What improves a minibinder against a DUF465 domain-containing protein

The residue to notice first on this target is an aspartate, the only acid at the core of a helical patch otherwise crowded with lysines and arginines, with two leucines between them. The target is a bacterial DUF465 domain-containing protein, and the sequence may be one domain of it.

Target sequence: MQRPDRIIDRSAKLDALNRRHAEFEERLETFRNRIYLTPDEESEVRRLKLLKLRAKDEIRRYSVSPSA

That aspartate is Asp57. Around it on the target lie Arg46, Lys49, Lys52, Arg54, Lys56 and Arg60, with Leu50 and Leu53 as the greasy spots. The binder is a 77-residue minibinder whose starting version had no confidently placed complex.

Starting binder: NPPESKLSEREIMVGAFAVIDELRARFGDRSPRARAIIRRATNLINFITQDKVPNAQELAEAEAELLELMRLASRVQ

Predicted starting complex, target first:
């Protein structure tokens, strides 16, 4: 029998990952359509894209159990 | 047989950023060829960061694009 905290932990982890992914996307949107970014802004955009991709990868890992 | 990428999405994106960094450091905004490569690298990064998970063929095509951009970048004068 699975422990209840395991099920709750997985759902809570997924919710946190989805919120972080959405936050990264929202912050990235503030730079959209900008023709020129300062070096600090470019570094921030790069950081956000890497974090967004990591969150996407983590969401995929928690959402897809190994099939057969 | 569909091609299979040897690089992860993360590795492809990091590589594309490295291409952009190299070209900007060497040429600033003054080379049309470098700008074209930077645009393609940016498009590649945007493809990788979309919500869609690329299938094996799409990922292999993304890897091939990165390798092409690295090759082209090494030859800009």
């Amino acid at each position: 029998m699975q422990r209840p905290d395991r099920i709750i932990d997985r759902s809570a982890k997924l919710d946190a990952l989805n919120r972080r992914h959405a936050e990264f996307e929202e912050r990235l949107e503030t730079f959209r359509n900008r023709i020129y970014l300062t070096p600090d802004e470019e570094s921030e955009v790069r950081r956000l894209k890497l974090l967004k991709l990591r969150a996407k990868d983590e969401i995929r890992r928690y959402s897809v159990s190994p099939s057969a | 047989n569909p091609p299979e990428s040897k690089l992860s999405e993360r590795e492809i994106m990091v590589g594309a950023f490295a291409v952009i960094d190299e070209l900007r450091a060497r040429f600033g905004d003054r080379s049309p060829r470098a700008r074209a490569i930077i645009r393609r690298a940016t498009n590649l990064i945007n493809f990788i960061t979309q919500d869609k998970v690329p299938n094996a063929q799409e990922l292999a095509e993304a890897e091939a694009e990165l390798l092409e951009l690295m090759r082209l970048a090494s030859r800009v004068q």

Each round put two or three substitutions into the best design so far, called the parent here. All structures and all changes in binding below are computed predictions; nothing was measured.

Round 1 carried p.Glu9Ser + p.Lys52Arg, the first in the binder's helix 1, the second in the loop after helix 2. Per the model, the pair probably impaired recognition of the target, so the parent stayed. One substitution removed a negative charge and the other kept a positive one. Neither residue had a reliable position against the target before or after, so no contact accounts for the result.

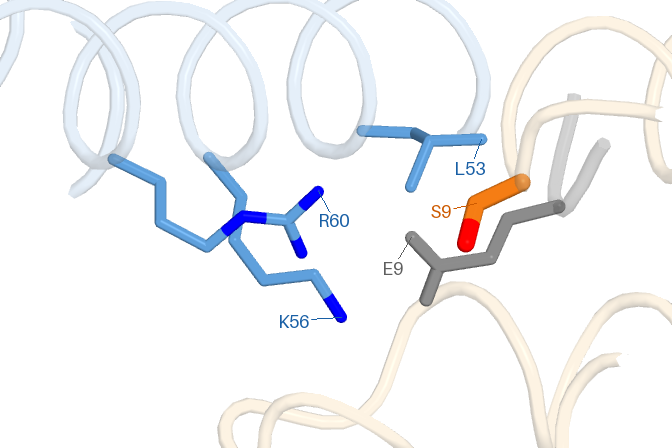
Close-up of p.Glu9Ser, with the old side chain gray, the new one orange and target residues Leu53, Lys56 and Arg60 blue. These views use one predicted model apiece and draw its polar contacts as dashes; the text counts only contacts that most of the models share.

Round 2 carried p.Arg10Tyr + p.Met13Gln, both in helix 1. The predicted affinity trailed that of the parent, which was kept. Tyr10 swapped a charge for an aromatic ring, and Gln13 swapped a greasy side chain for a polar one. If position 13 faced the target's leucines, the polar swap would have been a poor fit, but with no dependable pose that is only a guess.

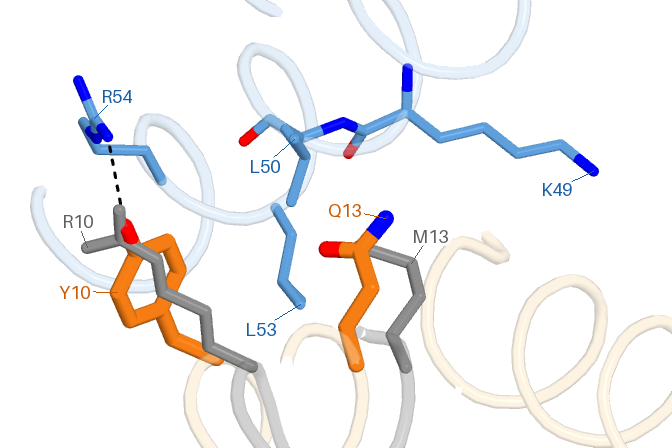
Close-up of p.Arg10Tyr and p.Met13Gln, with target residues Lys49, Leu50, Leu53 and Arg54.

Round 3 carried p.Asp21Glu + p.Val53Ile, in helix 1 and the loop after helix 2. Carrying them, the binder was predicted to be impaired in binding relative to the parent, and neither went forward. Both were conservative: each kept the character of the side chain and added one carbon. The complex was again too uncertain to say which contact, if any, suffered.

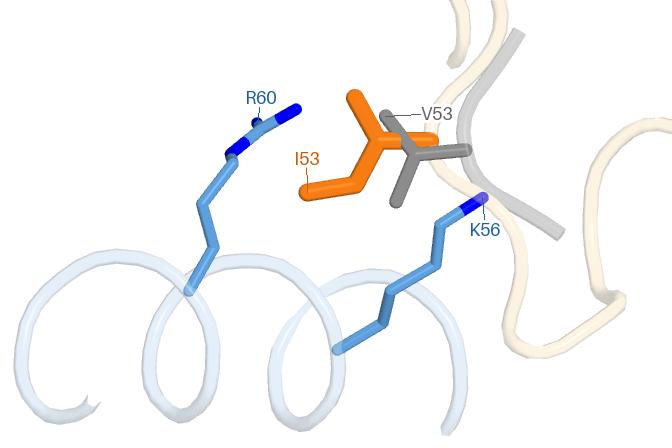
Close-up of p.Val53Ile, with target residues Lys56 and Arg60.

Round 4 carried p.Ile48Thr + p.Asp51Glu + p.Pro54Ala, the first in helix 2 and the others in the loop after it. Scoring against the target placed the predicted binding below the parent, which remained in use. Thr48 was more polar than isoleucine, Glu51 kept the acid on a longer arm, and Ala54 gave up proline's rigidity. Without a trustworthy interface, none of the three can be singled out.

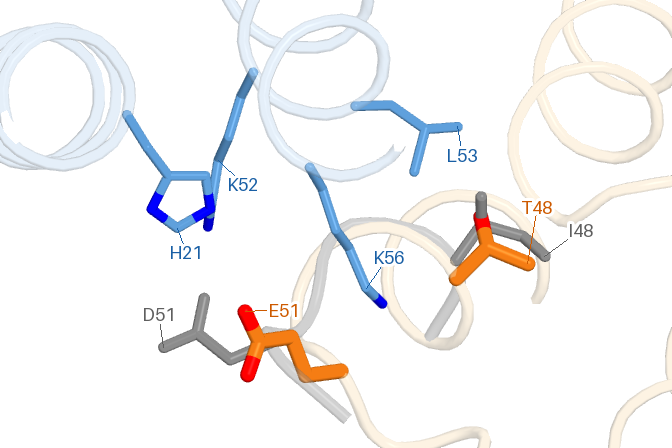
Close-up of p.Ile48Thr and p.Asp51Glu, with target residues His21, Lys52, Leu53 and Lys56.

Round 5 carried p.Asp21Arg + p.Asn46Thr, in helix 1 and helix 2. Per the model, they probably impaired recognition of the target, and the parent was unchanged. Arg21 reversed a charge, which would plausibly be unwelcome near so basic a surface. The contacts could not confirm this, as neither version was placed with confidence.

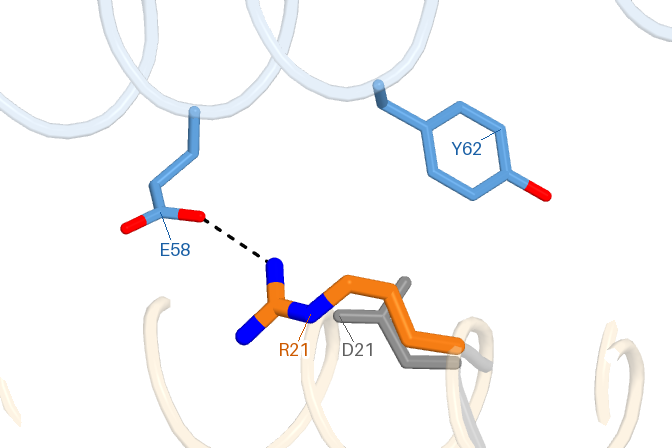
Close-up of p.Asp21Arg, the old binder laid onto the new pose, with target residues Glu58 and Tyr62.

Round 6 carried p.Arg10Lys + p.Phe17Arg, both in helix 1. The predicted affinity trailed that of the parent, and the pair was dropped. Lys10 preserved the positive charge already there, while Arg17 replaced a large hydrophobic ring with another positive charge. Added positive charge may have suited this target badly, though again no reliable contacts were available to test the idea.

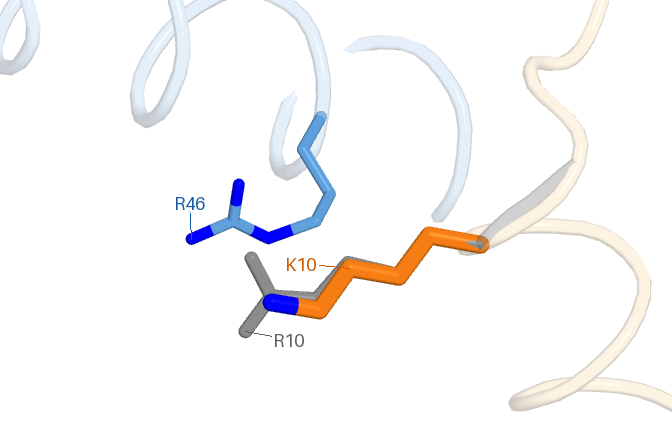
Close-up of p.Arg10Lys, the old binder laid onto the new pose, with target residue Arg46.

Round 7 carried p.Arg10Ile + p.Phe17Ile, at the same two helix 1 positions. Carrying them, the binder was predicted to be improved in binding, and it became the new parent. A confident interface now appeared: Ile10 lay against the target's Leu53, Arg54 and Asp57, and Ile17 against Leu50. Two greasy side chains meeting the target's leucines is a likely reason, but the round does not separate their shares.

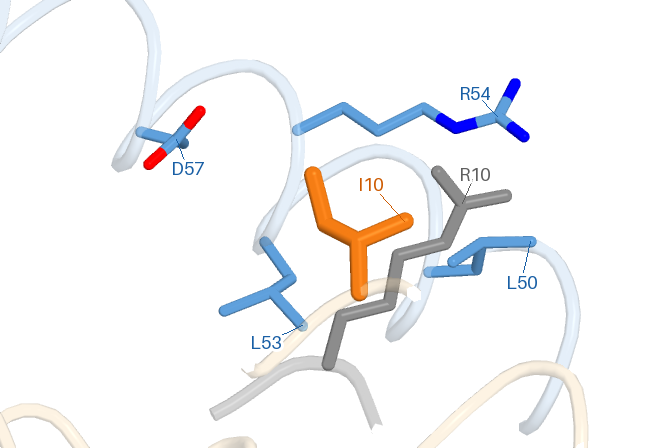
Close-up of p.Arg10Ile, with target residues Leu50, Leu53, Arg54 and Asp57.

Round 8 carried p.Glu9Ser + p.Ile17Trp, again in helix 1. Scoring against the target placed the predicted binding above the parent, and both substitutions were carried forward. Glu9 had paired with the target's Arg60 and rested on Leu53, but it also sat near Asp57, a like charge; Ser9 kept only a light touch on Leu53. Trp17 exchanged Leu50 for Arg46. Elsewhere, Ile10 gained Leu50 but lost Asp57, Val14 lost Leu50, Ile20 lost Arg46, and Thr49 gained packing on Leu53 and a backbone hydrogen bond to Lys52. Relief of the repulsion at Asp57 may have helped, although p.Glu9Ser had fared worse in round 1, in another pairing and on a parent without a confident pose.

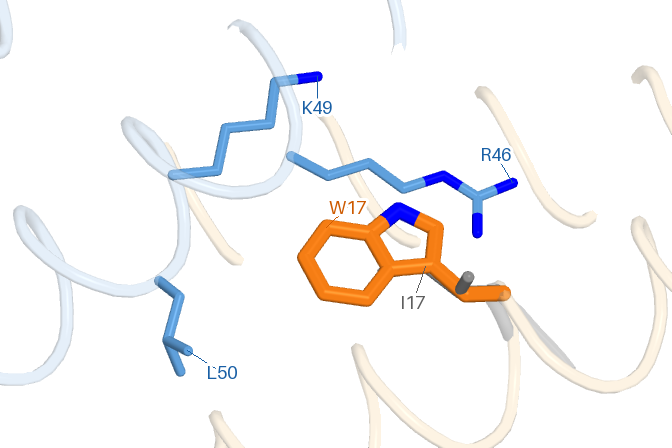
Close-up of p.Ile17Trp, the old binder laid onto the new pose, with target residues Arg46, Lys49 and Leu50.

Round 9 carried p.Asp21Asn + p.Lys52Gln + p.Val53Lys, one in helix 1 and two in the loop after helix 2. Per the model, they probably impaired recognition of the target, and by a large margin; the parent stood. In it, Asp21 formed a salt bridge with the target's Arg46, the binder's Lys52 grazed Lys56, and Val53 packed against Lys56 and Arg60. The variant had no confident interface. Putting a lysine at 53, beside two basic residues, probably invited repulsion.

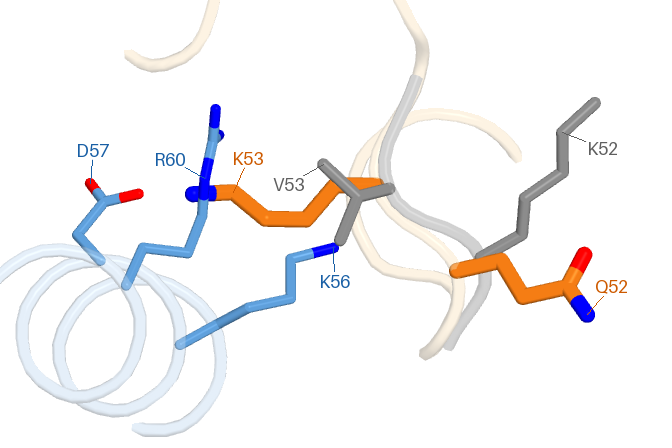
Close-up of p.Lys52Gln and p.Val53Lys, the variant laid onto the earlier design's pose, with target residues Lys56, Asp57 and Arg60.

Round 10 carried p.Ser9Asp + p.Asn46Pro, in helix 1 and helix 2. The predicted affinity trailed far behind that of the parent, which was retained. Ser9 had touched Leu53 lightly, and Asn46 had made a hydrogen bond to the target's Lys49. Neither contact could be placed afterwards. Proline tends to disrupt a helix and has no polar side chain to replace that bond, which may explain much of the loss.

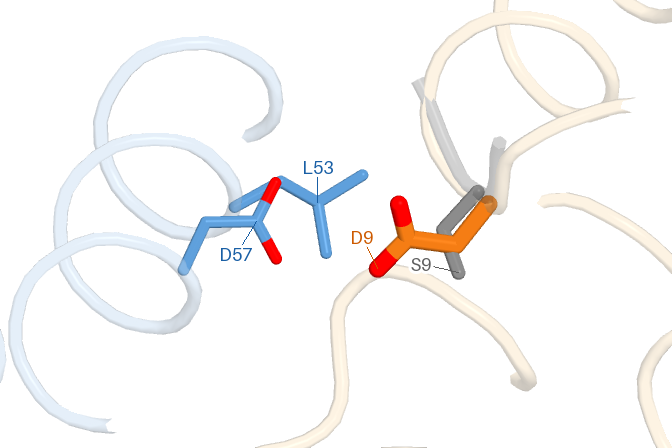
Close-up of p.Ser9Asp, the variant laid onto the earlier design's pose, with target residues Leu53 and Asp57.

Round 11 carried p.Arg24Tyr + p.Ile48Phe, in helix 1 and helix 2. Carrying them, the binder was predicted to be greatly impaired in binding, and neither was kept. Arg24 had formed a salt bridge with the target's Glu42, despite lying near the like-charged Arg46, and Ile48 had packed on Leu53. The confident pose was lost. Tyrosine carries no charge to pair with Glu42, a probable part of the cost.

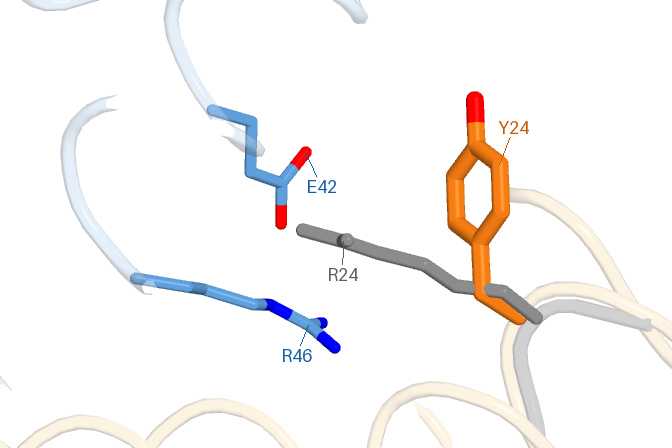
Close-up of p.Arg24Tyr, the variant laid onto the earlier design's pose, with target residues Glu42 and Arg46.

Round 12 carried p.Val14Met + p.Ile45Val, in helix 1 and helix 2. Scoring against the target placed the predicted binding above the parent, so this pair defined the next one. Position 14 had no lasting target contact before or after, and position 45 brushed Lys49 in both versions. The only recorded gain was Trp17 now packing on Lys49 as well. The altered residues' own contacts therefore do not explain the improvement.

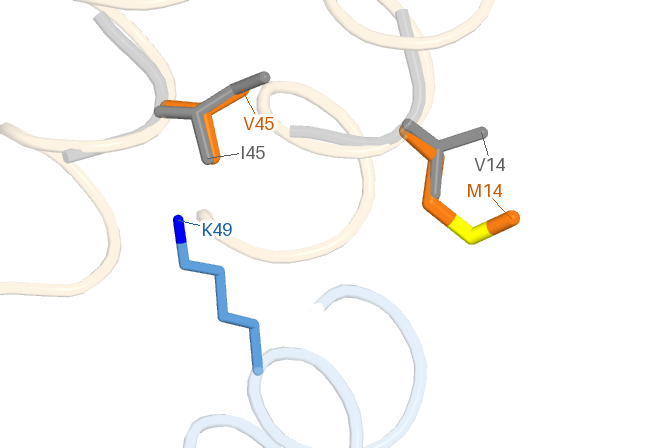
Close-up of p.Val14Met and p.Ile45Val, with target residue Lys49.

Round 13 carried p.Ile20Phe + p.Asp51Ala, in helix 1 and the loop after helix 2. Per the model, they probably impaired recognition of the target severely, and the parent stayed. Ile20 had lightly touched Arg46. Asp51 had formed a salt bridge with the target's Lys52, though near the like-charged Glu25. Alanine cannot form that salt bridge, a plausible contributor, and no confident pose remained.

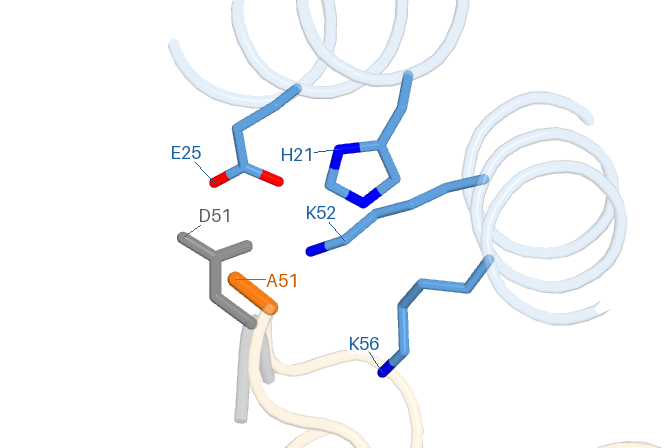
Close-up of p.Asp51Ala, the variant laid onto the earlier design's pose, with target residues His21, Glu25, Lys52 and Lys56.

Round 14 carried p.Asp21Ala + p.Asp51Glu, in the same two regions. The predicted affinity trailed that of the parent by a wide margin, and the pair was discarded. Asp21 had been salt-bridged to the target's Arg46, and Asp51 to Lys52. Ala21 removed the first charge, a likely loss; Glu51 kept the second, yet no interface was placed with confidence.

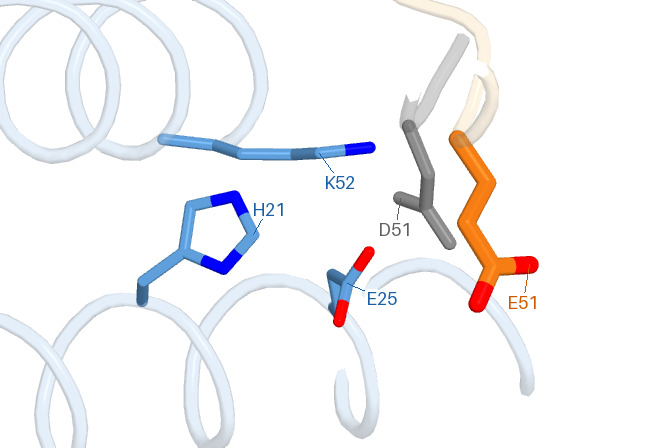
Close-up of p.Asp51Glu, with target residues His21, Glu25 and Lys52.

Round 15 carried p.Trp17Ile + p.Val45Ile + p.Thr49Asp, the first in helix 1 and the others in helix 2. Carrying them, the binder was predicted to be improved in binding, and all three were adopted. Position 17 kept Arg46 and exchanged Lys49 for Leu50. Ile45 moved from a light touch on Lys49 to packing on Arg46. Thr49 had packed on Lys49 and Leu53 and made a backbone hydrogen bond to Lys52; Asp49 kept Lys49 and formed a salt bridge with Lys52. Ile10 regained Asp57 but lost Leu50, Met14 gained Leu50, Ile20 packed on Arg46, and Asp21 lost its salt bridge there. Asp51 no longer sat near Glu25. An acid facing a lysine is a sensible partial reason, not an isolated one.

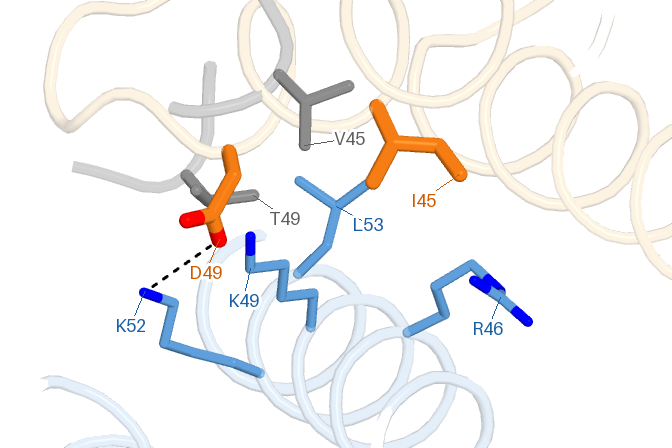
Close-up of p.Val45Ile and p.Thr49Asp, with target residues Arg46, Lys49, Lys52 and Leu53.

Round 16 carried p.Ile20Leu + p.Val53Ile, in helix 1 and the loop after helix 2. Scoring against the target placed the predicted binding below the parent, which was kept. Leu20 still packed on Arg46, and Asp21 even recovered its salt bridge with that residue. Val53, however, had packed on Arg60, and Ile53 only grazed it. That weaker contact may account for the decline.

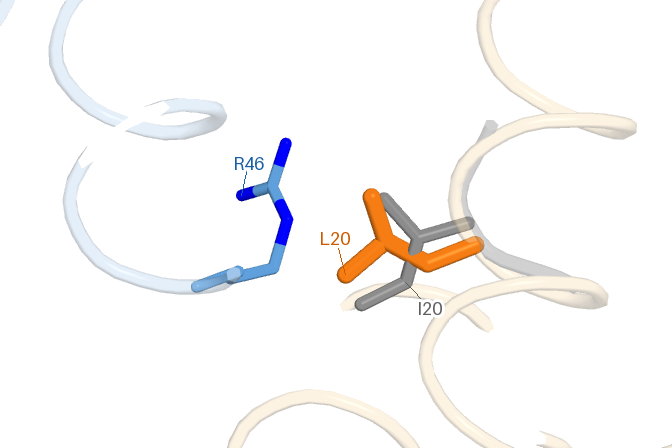
Close-up of p.Ile20Leu, with target residue Arg46.

Round 17 carried p.Ile17Glu + p.Val53Tyr, also in helix 1 and that loop. Per the model, they probably impaired recognition of the target, again by a large margin, and the parent held. Ile17 had packed on Arg46 and Leu50, and Val53 on Arg60; neither contact was placed with confidence afterwards. A charged glutamate is a poor match for Leu50, even with Arg46 nearby, which may be part of the reason.

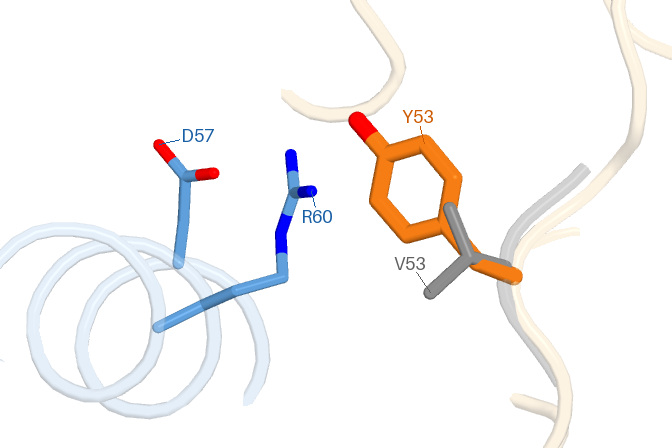
Close-up of p.Val53Tyr, with target residues Asp57 and Arg60.

The best design overall was therefore the one from round 15. It differed from the start by p.Glu9Ser + p.Arg10Ile + p.Val14Met + p.Phe17Ile + p.Thr49Asp, and was predicted to bind far better, with a confident interface.

Final binder: NPPESKLSSIEIMMGAIAVIDELRARFGDRSPRARAIIRRATNLINFIDQDKVPNAQELAEAEAELLELMRLASRVQ

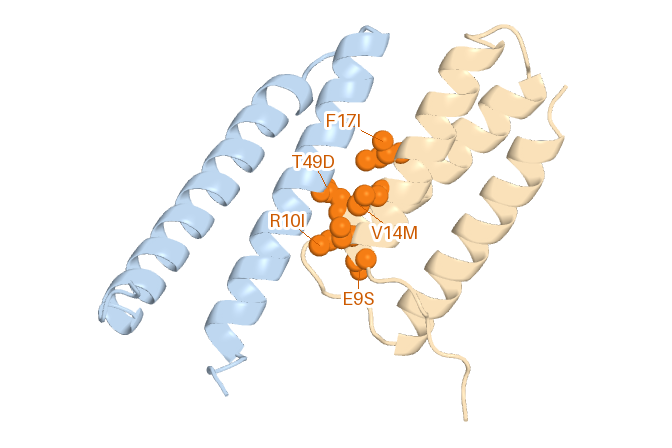
The whole final complex, target pale blue and binder pale orange, with the side chains that differ from the start as orange spheres.

What does this target want from a binder? The predictions favor a greasy face on helix 1: Ile10, Met13, Met14 and Ile17 covering the target's Leu50 and Leu53, with Ile20 on Arg46. Arginine, lysine or tyrosine at 10 did worse than the versions that led to isoleucine, and arginine or glutamate at 17 also lost ground. Tryptophan at 17 served for a while before isoleucine replaced it. At 20, phenylalanine and leucine both came with losses.

Helix 2 is favored with Ile45 on Arg46, Ile48 on Leu53, Asn46 bonded to Lys49, and an acid at 49 for Lys52. Arg24, at the far end of helix 1, is worth keeping for its hydrogen bonds to Ser43 and the backbone of Pro39. In the loop, the backbones of Gln50 and Asp51 bond to Lys56, and a compact valine at 53 suits Arg60; isoleucine, lysine and tyrosine there all accompanied declines. Every replacement of Asp21 or Asp51 also did, although Asp21 has no contact in the final interface, so its role is unclear.

The things to avoid are charge at 17, extra positive charge at 53, proline in helix 2 and, more tentatively, an acid at 9 near Asp57. Every round combined substitutions, so these are leanings for whole combinations, and single changes would be the natural next check.